# Mutating a nanobody against Suillus glutathione transferase

Target, glutathione transferase from Suillus: MKSIGATPIGRKDRQGADVYTIPVLSDPNTGAIITDTLEIASYLEKTYPEKPIFPNNSEPFIRELNSTFASLLLPAIKPLFARTAEILSPVSGKFFTEARSVYVPLPWGVEHDEDWDPLEKMYNTVYEWYQKTEGKWIMGDAFSYADITVASSLLWYKRVVKEDEWARISSWNGGKWVQLLADVEQECNLA

Starting nanobody, numbered sequentially along the chain: EVQLLESGGGEVQPGGSLRLSCAASGFTLDDYIMSWYRQAPGKQREWVSTIIDDRHFFYAESVKGRFTISRDNAKNTLYLQMSSLRAEDTAVYYCAKPRRGFPFPSDDDDDYFYWGQGTLVTVKP

The predicted pose of the binder on its target:
Amino acid sequence: MKSIGATPIGRKDRQGADVYTIPVLSDPNTGAIITDTLEIASYLEKTYPEKPIFPNNSEPFIRELNSTFASLLLPAIKPLFARTAEILSPVSGKFFTEARSVYVPLPWGVEHDEDWDPLEKMYNTVYEWYQKTEGKWIMGDAFSYADITVASSLLWYKRVVKEDEWARISSWNGGKWVQLLADVEQECNLA
Amino acid sequence: EVQLLESGGGEVQPGGSLRLSCAASGFTLDDYIMSWYRQAPGKQREWVSTIIDDRHFFYAESVKGRFTISRDNAKNTLYLQMSSLRAEDTAVYYCAKPRRGFPFPSDDDDDYFYWGQGTLVTVKP
Repeated sequence: MKSIGATPIGRKDRQGADVYTIPVLSDPNTGAIITDTLEIASYLEKTYPEKPIFPNNSEPFIRELNSTFASLLLPAIKPLFARTAEILSPVSGKFFTEARSVYVPLPWGVEHDEDWDPLEKMYNTVYEWYQKTEGKWIMGDAFSYADITVASSLLWYKRVVKEDEWARISSWNGGKWVQLLADVEQECNLA
Repeated sequence: EVQLLESGGGEVQPGGSLRLSCAASGFTLDDYIMSWYRQAPGKQREWVSTIIDDRHFFYAESVKGRFTISRDNAKNTLYLQMSSLRAEDTAVYYCAKPRRGFPFPSDDDDDYFYWGQGTLVTVKP
């Protein structure tokens, strides 16, 4: 399996950390998703310059965790790719589909309930990680870039999927994912 | 009360092996993400390895292929099996557990984890 979606995209945030998103910055029509992700990261850097998003020198661990998250997401990515292509202009959607189908083969099924099973399995795995902490974040009480990465994937889905599909994702794992997005929003706004 | 007690450190020749143990009390080790960190003299504490569950194991690049993290749920004990040891592996090794925040605000990074007292590993030159 190629890990193209799991590797850093060659960009750094202001703290020198690799950006571990699937390569959305190469497509101008996904700029709103990119802006939301960068806005969260930029806001936290400005608001908490003395509080690390890599607590206890955890940057190497968080980079490995984010790489593993990307690897879990890749087999589950097809509904996201399908819905992303649909919201792009016809020219951009064709380009996106051609570029991504090289490493995630068509068809990108989204019509049947079972097309969503890999995504649910992926979030179930991540949910189990969150259950192994004493706080609301993957590192416990310490907010970190790992939480930003998970939240960024959820924002991408929220922006591109249909309302009933977001309701489906929202129902998973006792509503953890809606709560995580709310928690990240609160963390950004309290500064 | 959460307690973490590391043991198994000692002196070893280059290329040798050691197995570190971290006996946990006050919580069920399998319910939590657990990590090993190390601190060499004059350096910052650095991450070594993390276990999330029986399927997800993570290692710093400097130790990949040489160190193995594991646990024994019956003994409530975390392990770090170290092999092919090098001089740069000389450090005090700590196990770490995530913690809930204090009743008072704190900016200390150490407040986000419970730490053991450490066990010294010395790899002879």

All structures and outcomes here are computed, and none of these binders has been made or assayed.

## Candidate 1: asparagine in place of Ile33 and Asp109, methionine in place of Phe58

Predicted binding is about the same, so the starting design remains the reference, the running best on which mutations are made. In CDR2, Met58 keeps the ring's contacts with target Phe61, Glu64 and Leu65 but not Thr68. The asparagines lose backbone hydrogen bonds to target Lys132 and Asn56. The pose shifts, and new packing of binder Phe102 against target Phe61 and Ile138 may compensate.

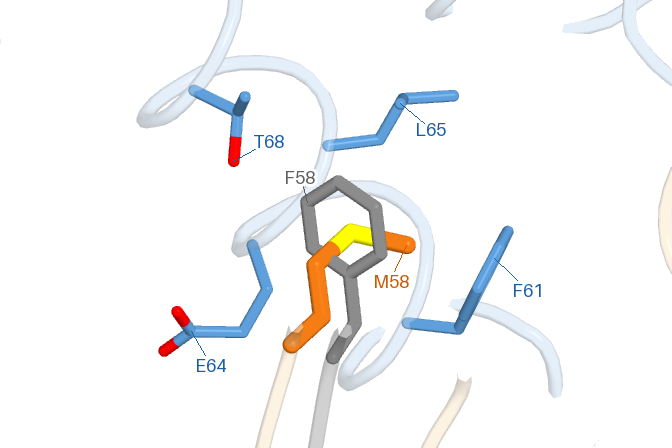
Methionine (new, orange) in place of Phe58 (old, gray), with target Phe61, Glu64, Leu65 and Thr68 (blue). Only one of the repeated predictions is pictured each time, with dashes for its possible hydrogen bonds; a bond that most other predictions lack is treated as absent in the text.

## Candidate 2: phenylalanine in place of Tyr32, threonine in place of Tyr59, serine in place of Arg99

The candidate performs like the reference in silico. Without a hydroxyl, CDR1 residue 32 still lies against target Glu134 but loses its hydrogen bond there and its packing with Thr133. Binder positions 59 and 99 only graze the target, before and after.

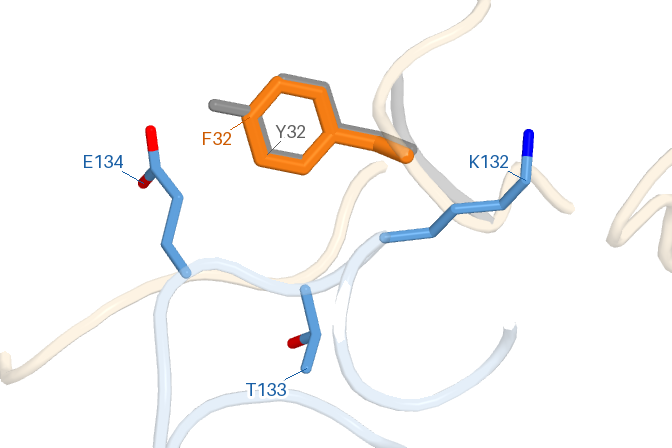
Phenylalanine in place of Tyr32, with target Lys132, Thr133 and Glu134.

## Candidate 3: asparagine in place of Gly101

Expected affinity holds steady. This CDR3 position hydrogen-bonds to target Asp141 through its backbone, which asparagine also does.

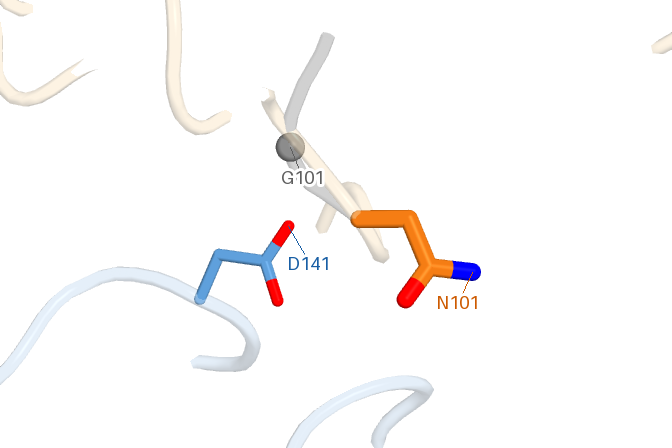
Asparagine in place of Gly101, with target Asp141.

## Candidate 4: tyrosine in place of Thr50

This mutation is predicted to weaken binding greatly. Thr50, in CDR2, rests against Phe61 on a target helix. The variant has no reliable pose, plausibly because a tyrosine ring needs more room than this spot offers.

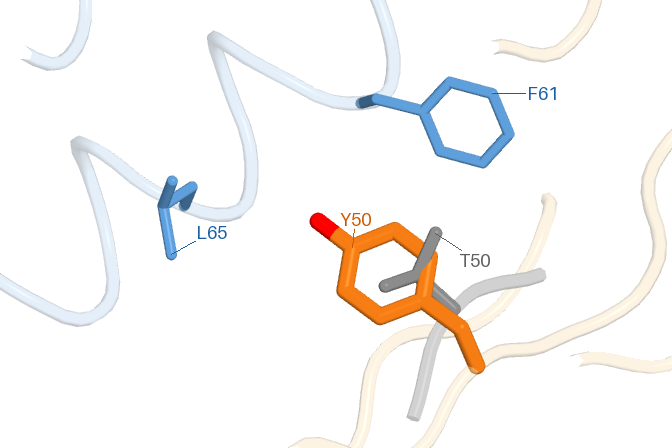
Tyrosine in place of Thr50, with target Phe61 and Leu65.

## Candidate 5: aspartate in place of Thr50, asparagine in place of Tyr59

By the model, this nanobody is far less likely to bind, and its placement is uncertain. Burying a charge against target Phe61 could be costly, although the mutation at binder position 59 may contribute.

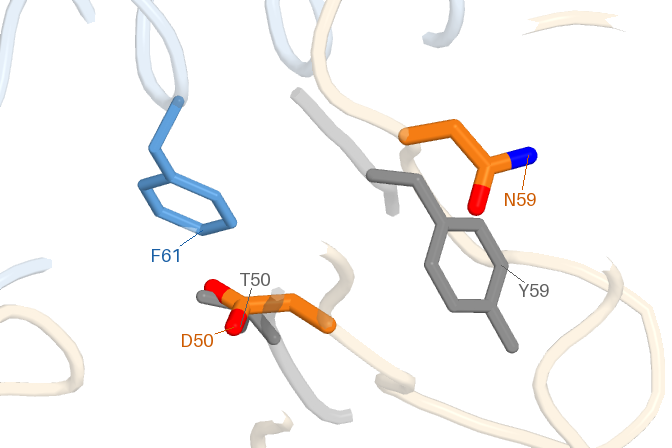
Aspartate in place of Thr50 and asparagine in place of Tyr59, with target Phe61.

## Candidate 6: methionine in place of Asp53, histidine in place of Phe58

The pair underperforms badly in silico. No dependable pose emerges. Methionine removes a like charge near target Glu128, but histidine is more polar than the ring that covers target Phe61 and Leu65, which may outweigh any relief.

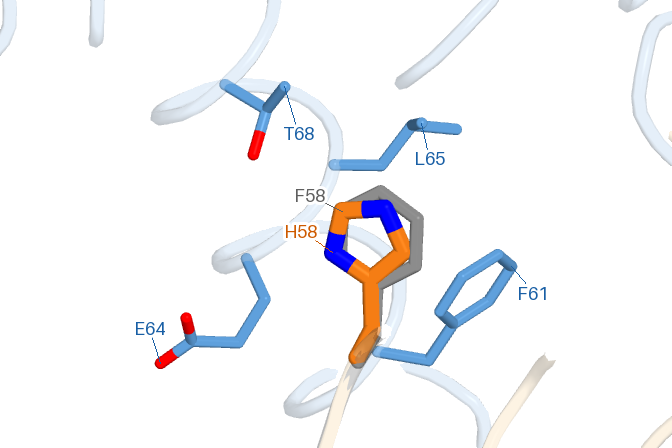
Histidine in place of Phe58, overlaid on the reference pose, with target Phe61, Glu64, Leu65 and Thr68.

## Candidate 7: valine in place of Asp53, serine in place of Phe58, leucine in place of Phe113

These mutations are expected to reduce affinity sharply. The binder gives up two rings, Phe58 on the target helix and CDR3's Phe113 against target Asn56 and Met139. Lost packing is a likely cause, though there is no trustworthy pose to confirm it.

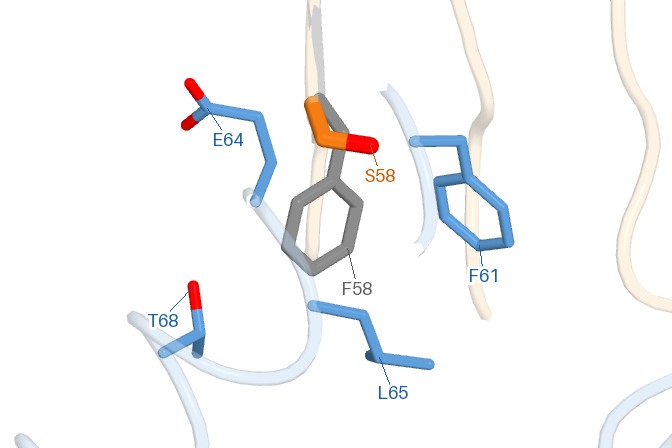
Serine in place of Phe58, overlaid on the reference pose, with target Phe61, Glu64, Leu65 and Thr68.

## Candidate 8: valine in place of Thr50, phenylalanine in place of Tyr59

Binding is predicted to weaken, and the pose is unresolved. Both mutations remove a hydroxyl while roughly preserving shape. Size alone may therefore not suffice beside target Phe61, or the hydroxyl of binder Tyr59 may matter.

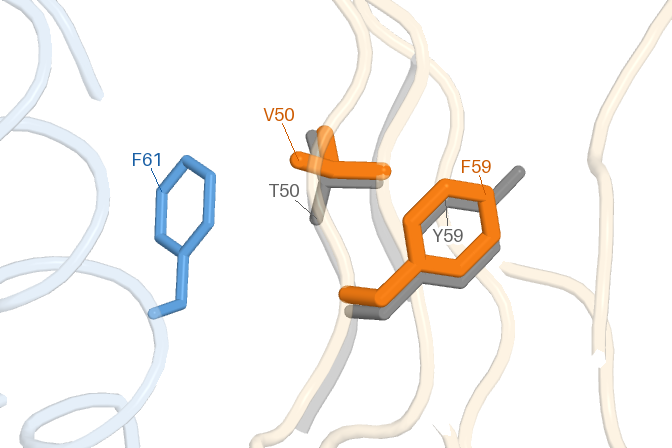
Valine in place of Thr50 and phenylalanine in place of Tyr59, with target Phe61.

## Candidate 9: phenylalanine in place of Tyr32, isoleucine in place of Tyr59, serine in place of Arg99

The model finds this candidate about as likely to bind as the reference. Binder Phe32 packs against target Thr133 and Glu134 without the hydrogen bond, while Ser99 gains a backbone hydrogen bond with target Asp141. Binder Ile59 makes no lasting contact, suggesting that tyrosine is dispensable there.

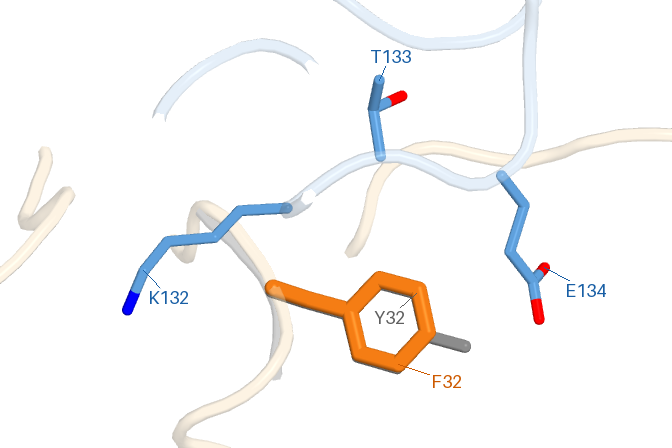
Phenylalanine in place of Tyr32, with target Lys132, Thr133 and Glu134.

## Candidate 10: glutamate in place of Asp53, methionine in place of His56, serine in place of Asp110

A large loss of affinity is expected. Glutamate retains the negative charge that sits near target Glu128, methionine removes a CDR2 ring from target Trp129, and binder Asp110 has little contact to lose. With no credible pose, their effects cannot be separated.

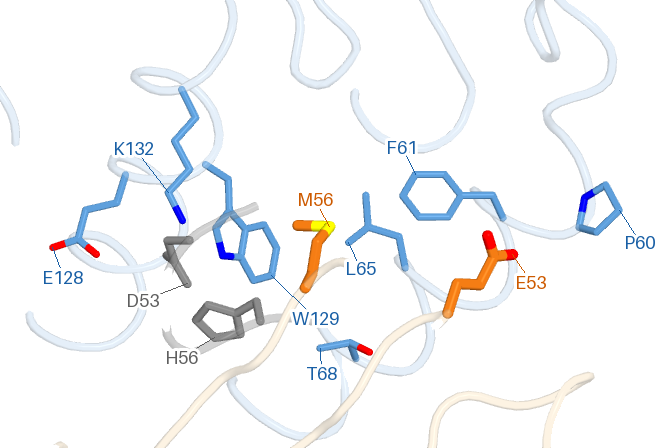
Methionine in place of His56 and glutamate in place of Asp53, with target residues including Glu128, Trp129 and Lys132.

## Candidate 11: asparagine in place of Ile52, alanine in place of His56

In silico, this candidate underperforms by a wide margin and cannot be placed reliably. Both original CDR2 side chains lean on target Trp129, and a polar amide and a methyl group probably cover that indole poorly.

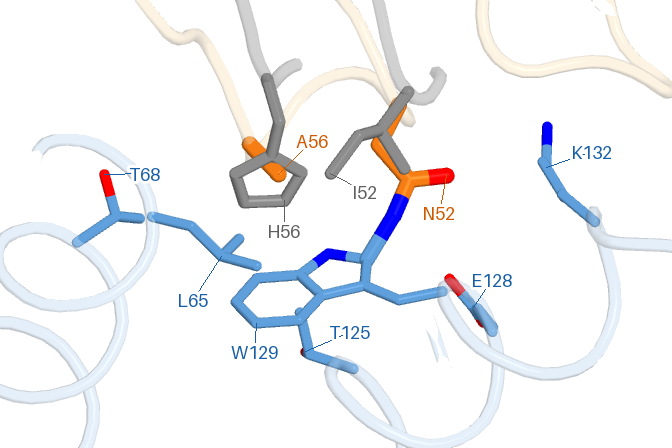
Asparagine in place of Ile52 and alanine in place of His56, with target residues including Leu65, Trp129 and Lys132.

## Candidate 12: isoleucine in place of Met34, arginine in place of Phe102, glycine in place of Asp111

Together these are predicted to strengthen binding, and the candidate becomes the reference. None of these CDR1 and CDR3 positions touches the target steadily, before or after. Binder Ile52 gains a backbone hydrogen bond to target Lys132, but direct contacts do not explain the improvement.

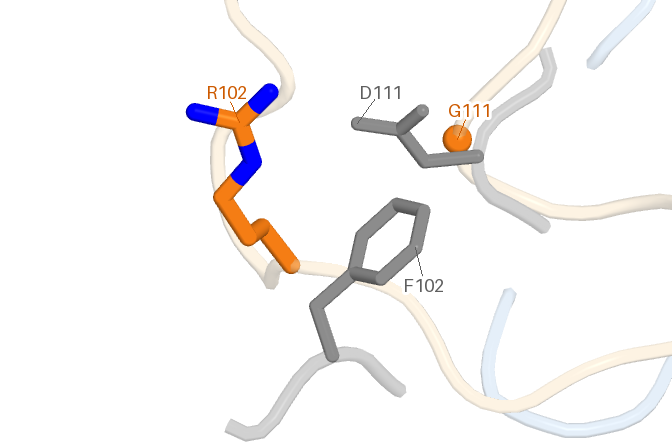
Arginine in place of Phe102 and glycine in place of Asp111, with the old binder overlaid on the new pose and no target residue near enough to draw.

## Candidate 13: alanine in place of Phe58, aspartate in place of Phe104, asparagine in place of Tyr112

This variant is less likely to bind than the new reference, by the model. Binder Ala58 only brushes target Phe61 and Glu64, again suggesting that this helix needs a large nonpolar partner. In CDR3, Asn112 trades packing against target Pro55 and Ala142 for a hydrogen bond to Asn56. Binder position 104 stays without steady contact.

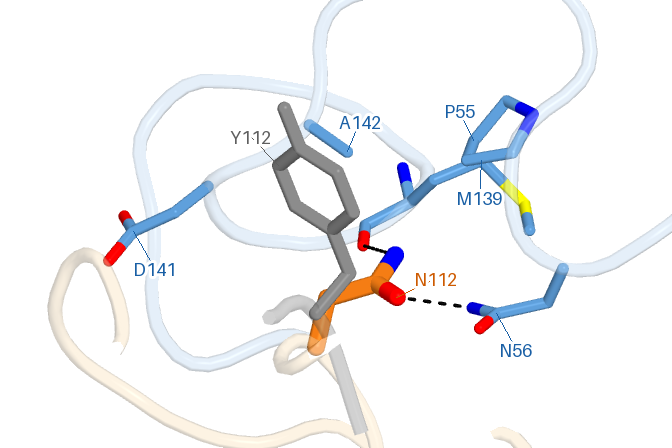
Asparagine in place of Tyr112, with target Pro55, Asn56, Met139, Asp141 and Ala142.

## Candidate 14: glutamate in place of Arg55, histidine in place of Tyr112

Predicted binding is essentially unchanged, and the reference stands. Binder position 55 loses only a faint contact with target Glu128. The smaller ring of His112 still reaches target Ala142, though it no longer packs against Pro55.

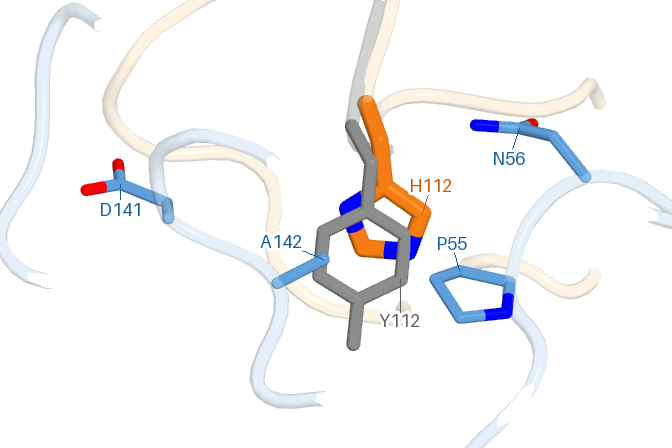
Histidine in place of Tyr112, with target Pro55, Asn56, Asp141 and Ala142.

## Candidate 15: threonine in place of Asp31, glycine in place of Arg100

The pair outperforms the reference in silico and is carried forward. Both positions touch the target only lightly, before and after. Binder Pro98 gains packing against target Met139, while Ile52 loses its bond to target Lys132. Glycine may let CDR3 settle against the target loop, but its effect is not isolated.

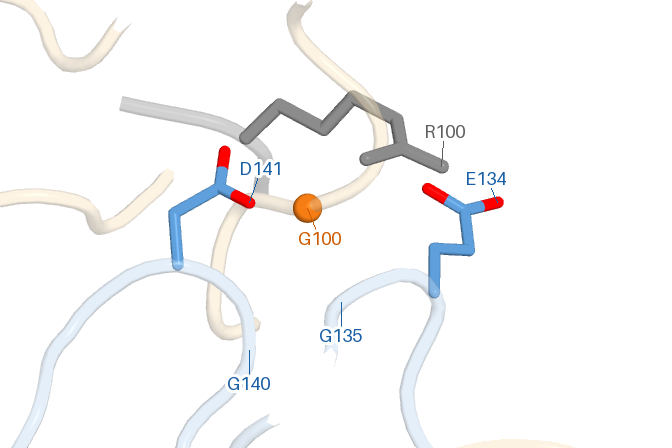
Glycine in place of Arg100, with target Glu134, Gly135, Gly140 and Asp141.

## Candidate 16: tyrosine in place of Ile33, leucine in place of Thr50

Much weaker binding is predicted. Binder Tyr33 hydrogen-bonds to the target backbone at Trp129 and Ile138, and Leu50 still meets target Phe61. However, the pose shifts, perhaps from the added bulk, breaking binder Lys97's salt bridge with target Glu134 and binder Arg45's backbone bond to target Asn57.

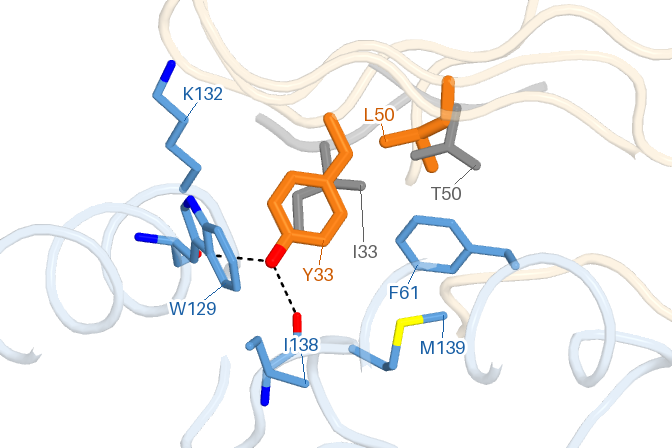
Tyrosine in place of Ile33 and leucine in place of Thr50, with target Phe61, Trp129, Lys132, Ile138 and Met139.

## Candidate 17: methionine in place of Ile33

This mutation is expected to enhance affinity and joins the reference. Met33 keeps the backbone bond with target Lys132 and packs against target Phe61, where isoleucine meets Ile138. Its flexible, unbranched chain plausibly reaches the ring without crowding the interface.

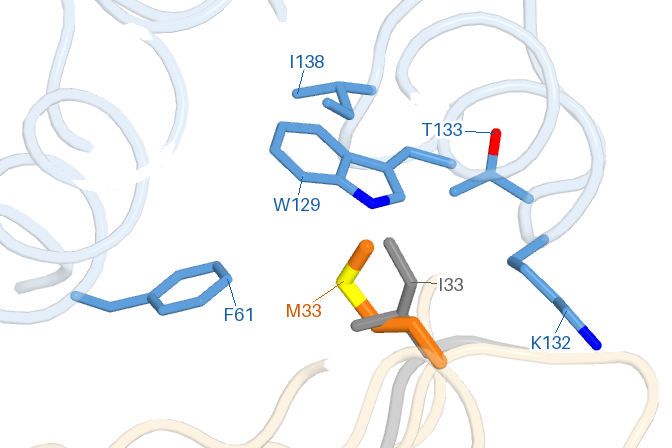
Methionine in place of Ile33, with target Phe61, Trp129, Lys132, Thr133 and Ile138.

## Candidate 18: aspartate in place of Thr31, glutamate in place of Asp54

The model makes this candidate more likely to bind, and both mutations are kept. The restored Asp31 skims target Gln131 and Lys132 as threonine does, and binder position 54 has no steady contact either way. Binder Pro98 regains the packing with target Met139 lost in candidate 17, but the cause of the gain is unclear.

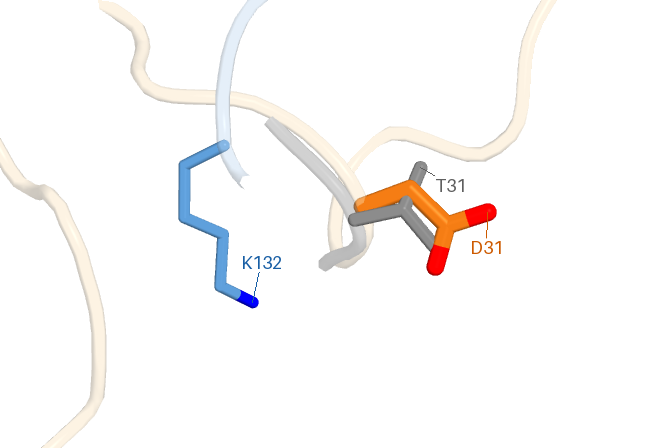
Aspartate in place of Thr31, with target Lys132.

## The resulting design and what the target wants

Candidate 18 is the best overall and far outperforms the start in silico. It carries Met33, Ile34, Glu54, Gly100, Arg102 and Gly111.

Final sequence: EVQLLESGGGEVQPGGSLRLSCAASGFTLDDYMISWYRQAPGKQREWVSTIIDERHFFYAESVKGRFTISRDNAKNTLYLQMSSLRAEDTAVYYCAKPRGGRPFPSDDDDGYFYWGQGTLVTVKP

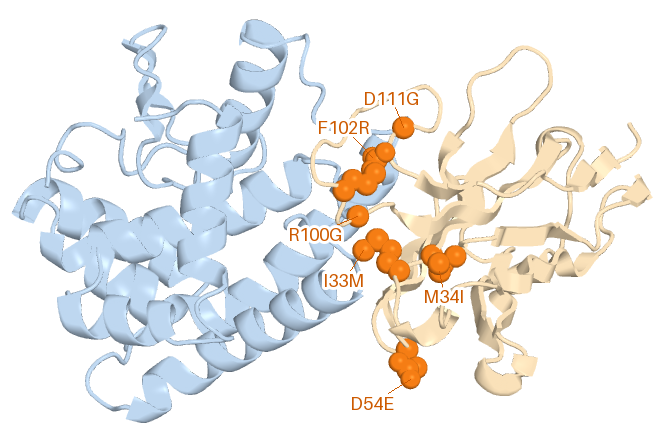
The final complex, with the target pale blue, the binder pale orange and side chains that differ from the start as orange spheres.

The predictions favor covering the target's helical patch of Phe61, Leu65 and Trp129. On the binder, that means Trp47, flexible methionine at 33, small threonine at 50, a large nonpolar residue at 58, and Ile52 and His56 against the indole.

The target's loops take more polar partners. In the final model, binder Tyr32 and Lys97 engage target Glu134, while the CDR3 backbone and Arg102, now forming a salt bridge, hold target Asp141. Binder Phe113 adds packing against target Asn56 and Met139.

The model tolerates phenylalanine at binder position 32, asparagine at 101 and histidine at 112. It disfavors every candidate that replaces Thr50, puts a small or polar residue at 58, or removes His56, although only tyrosine at 50 is tested alone.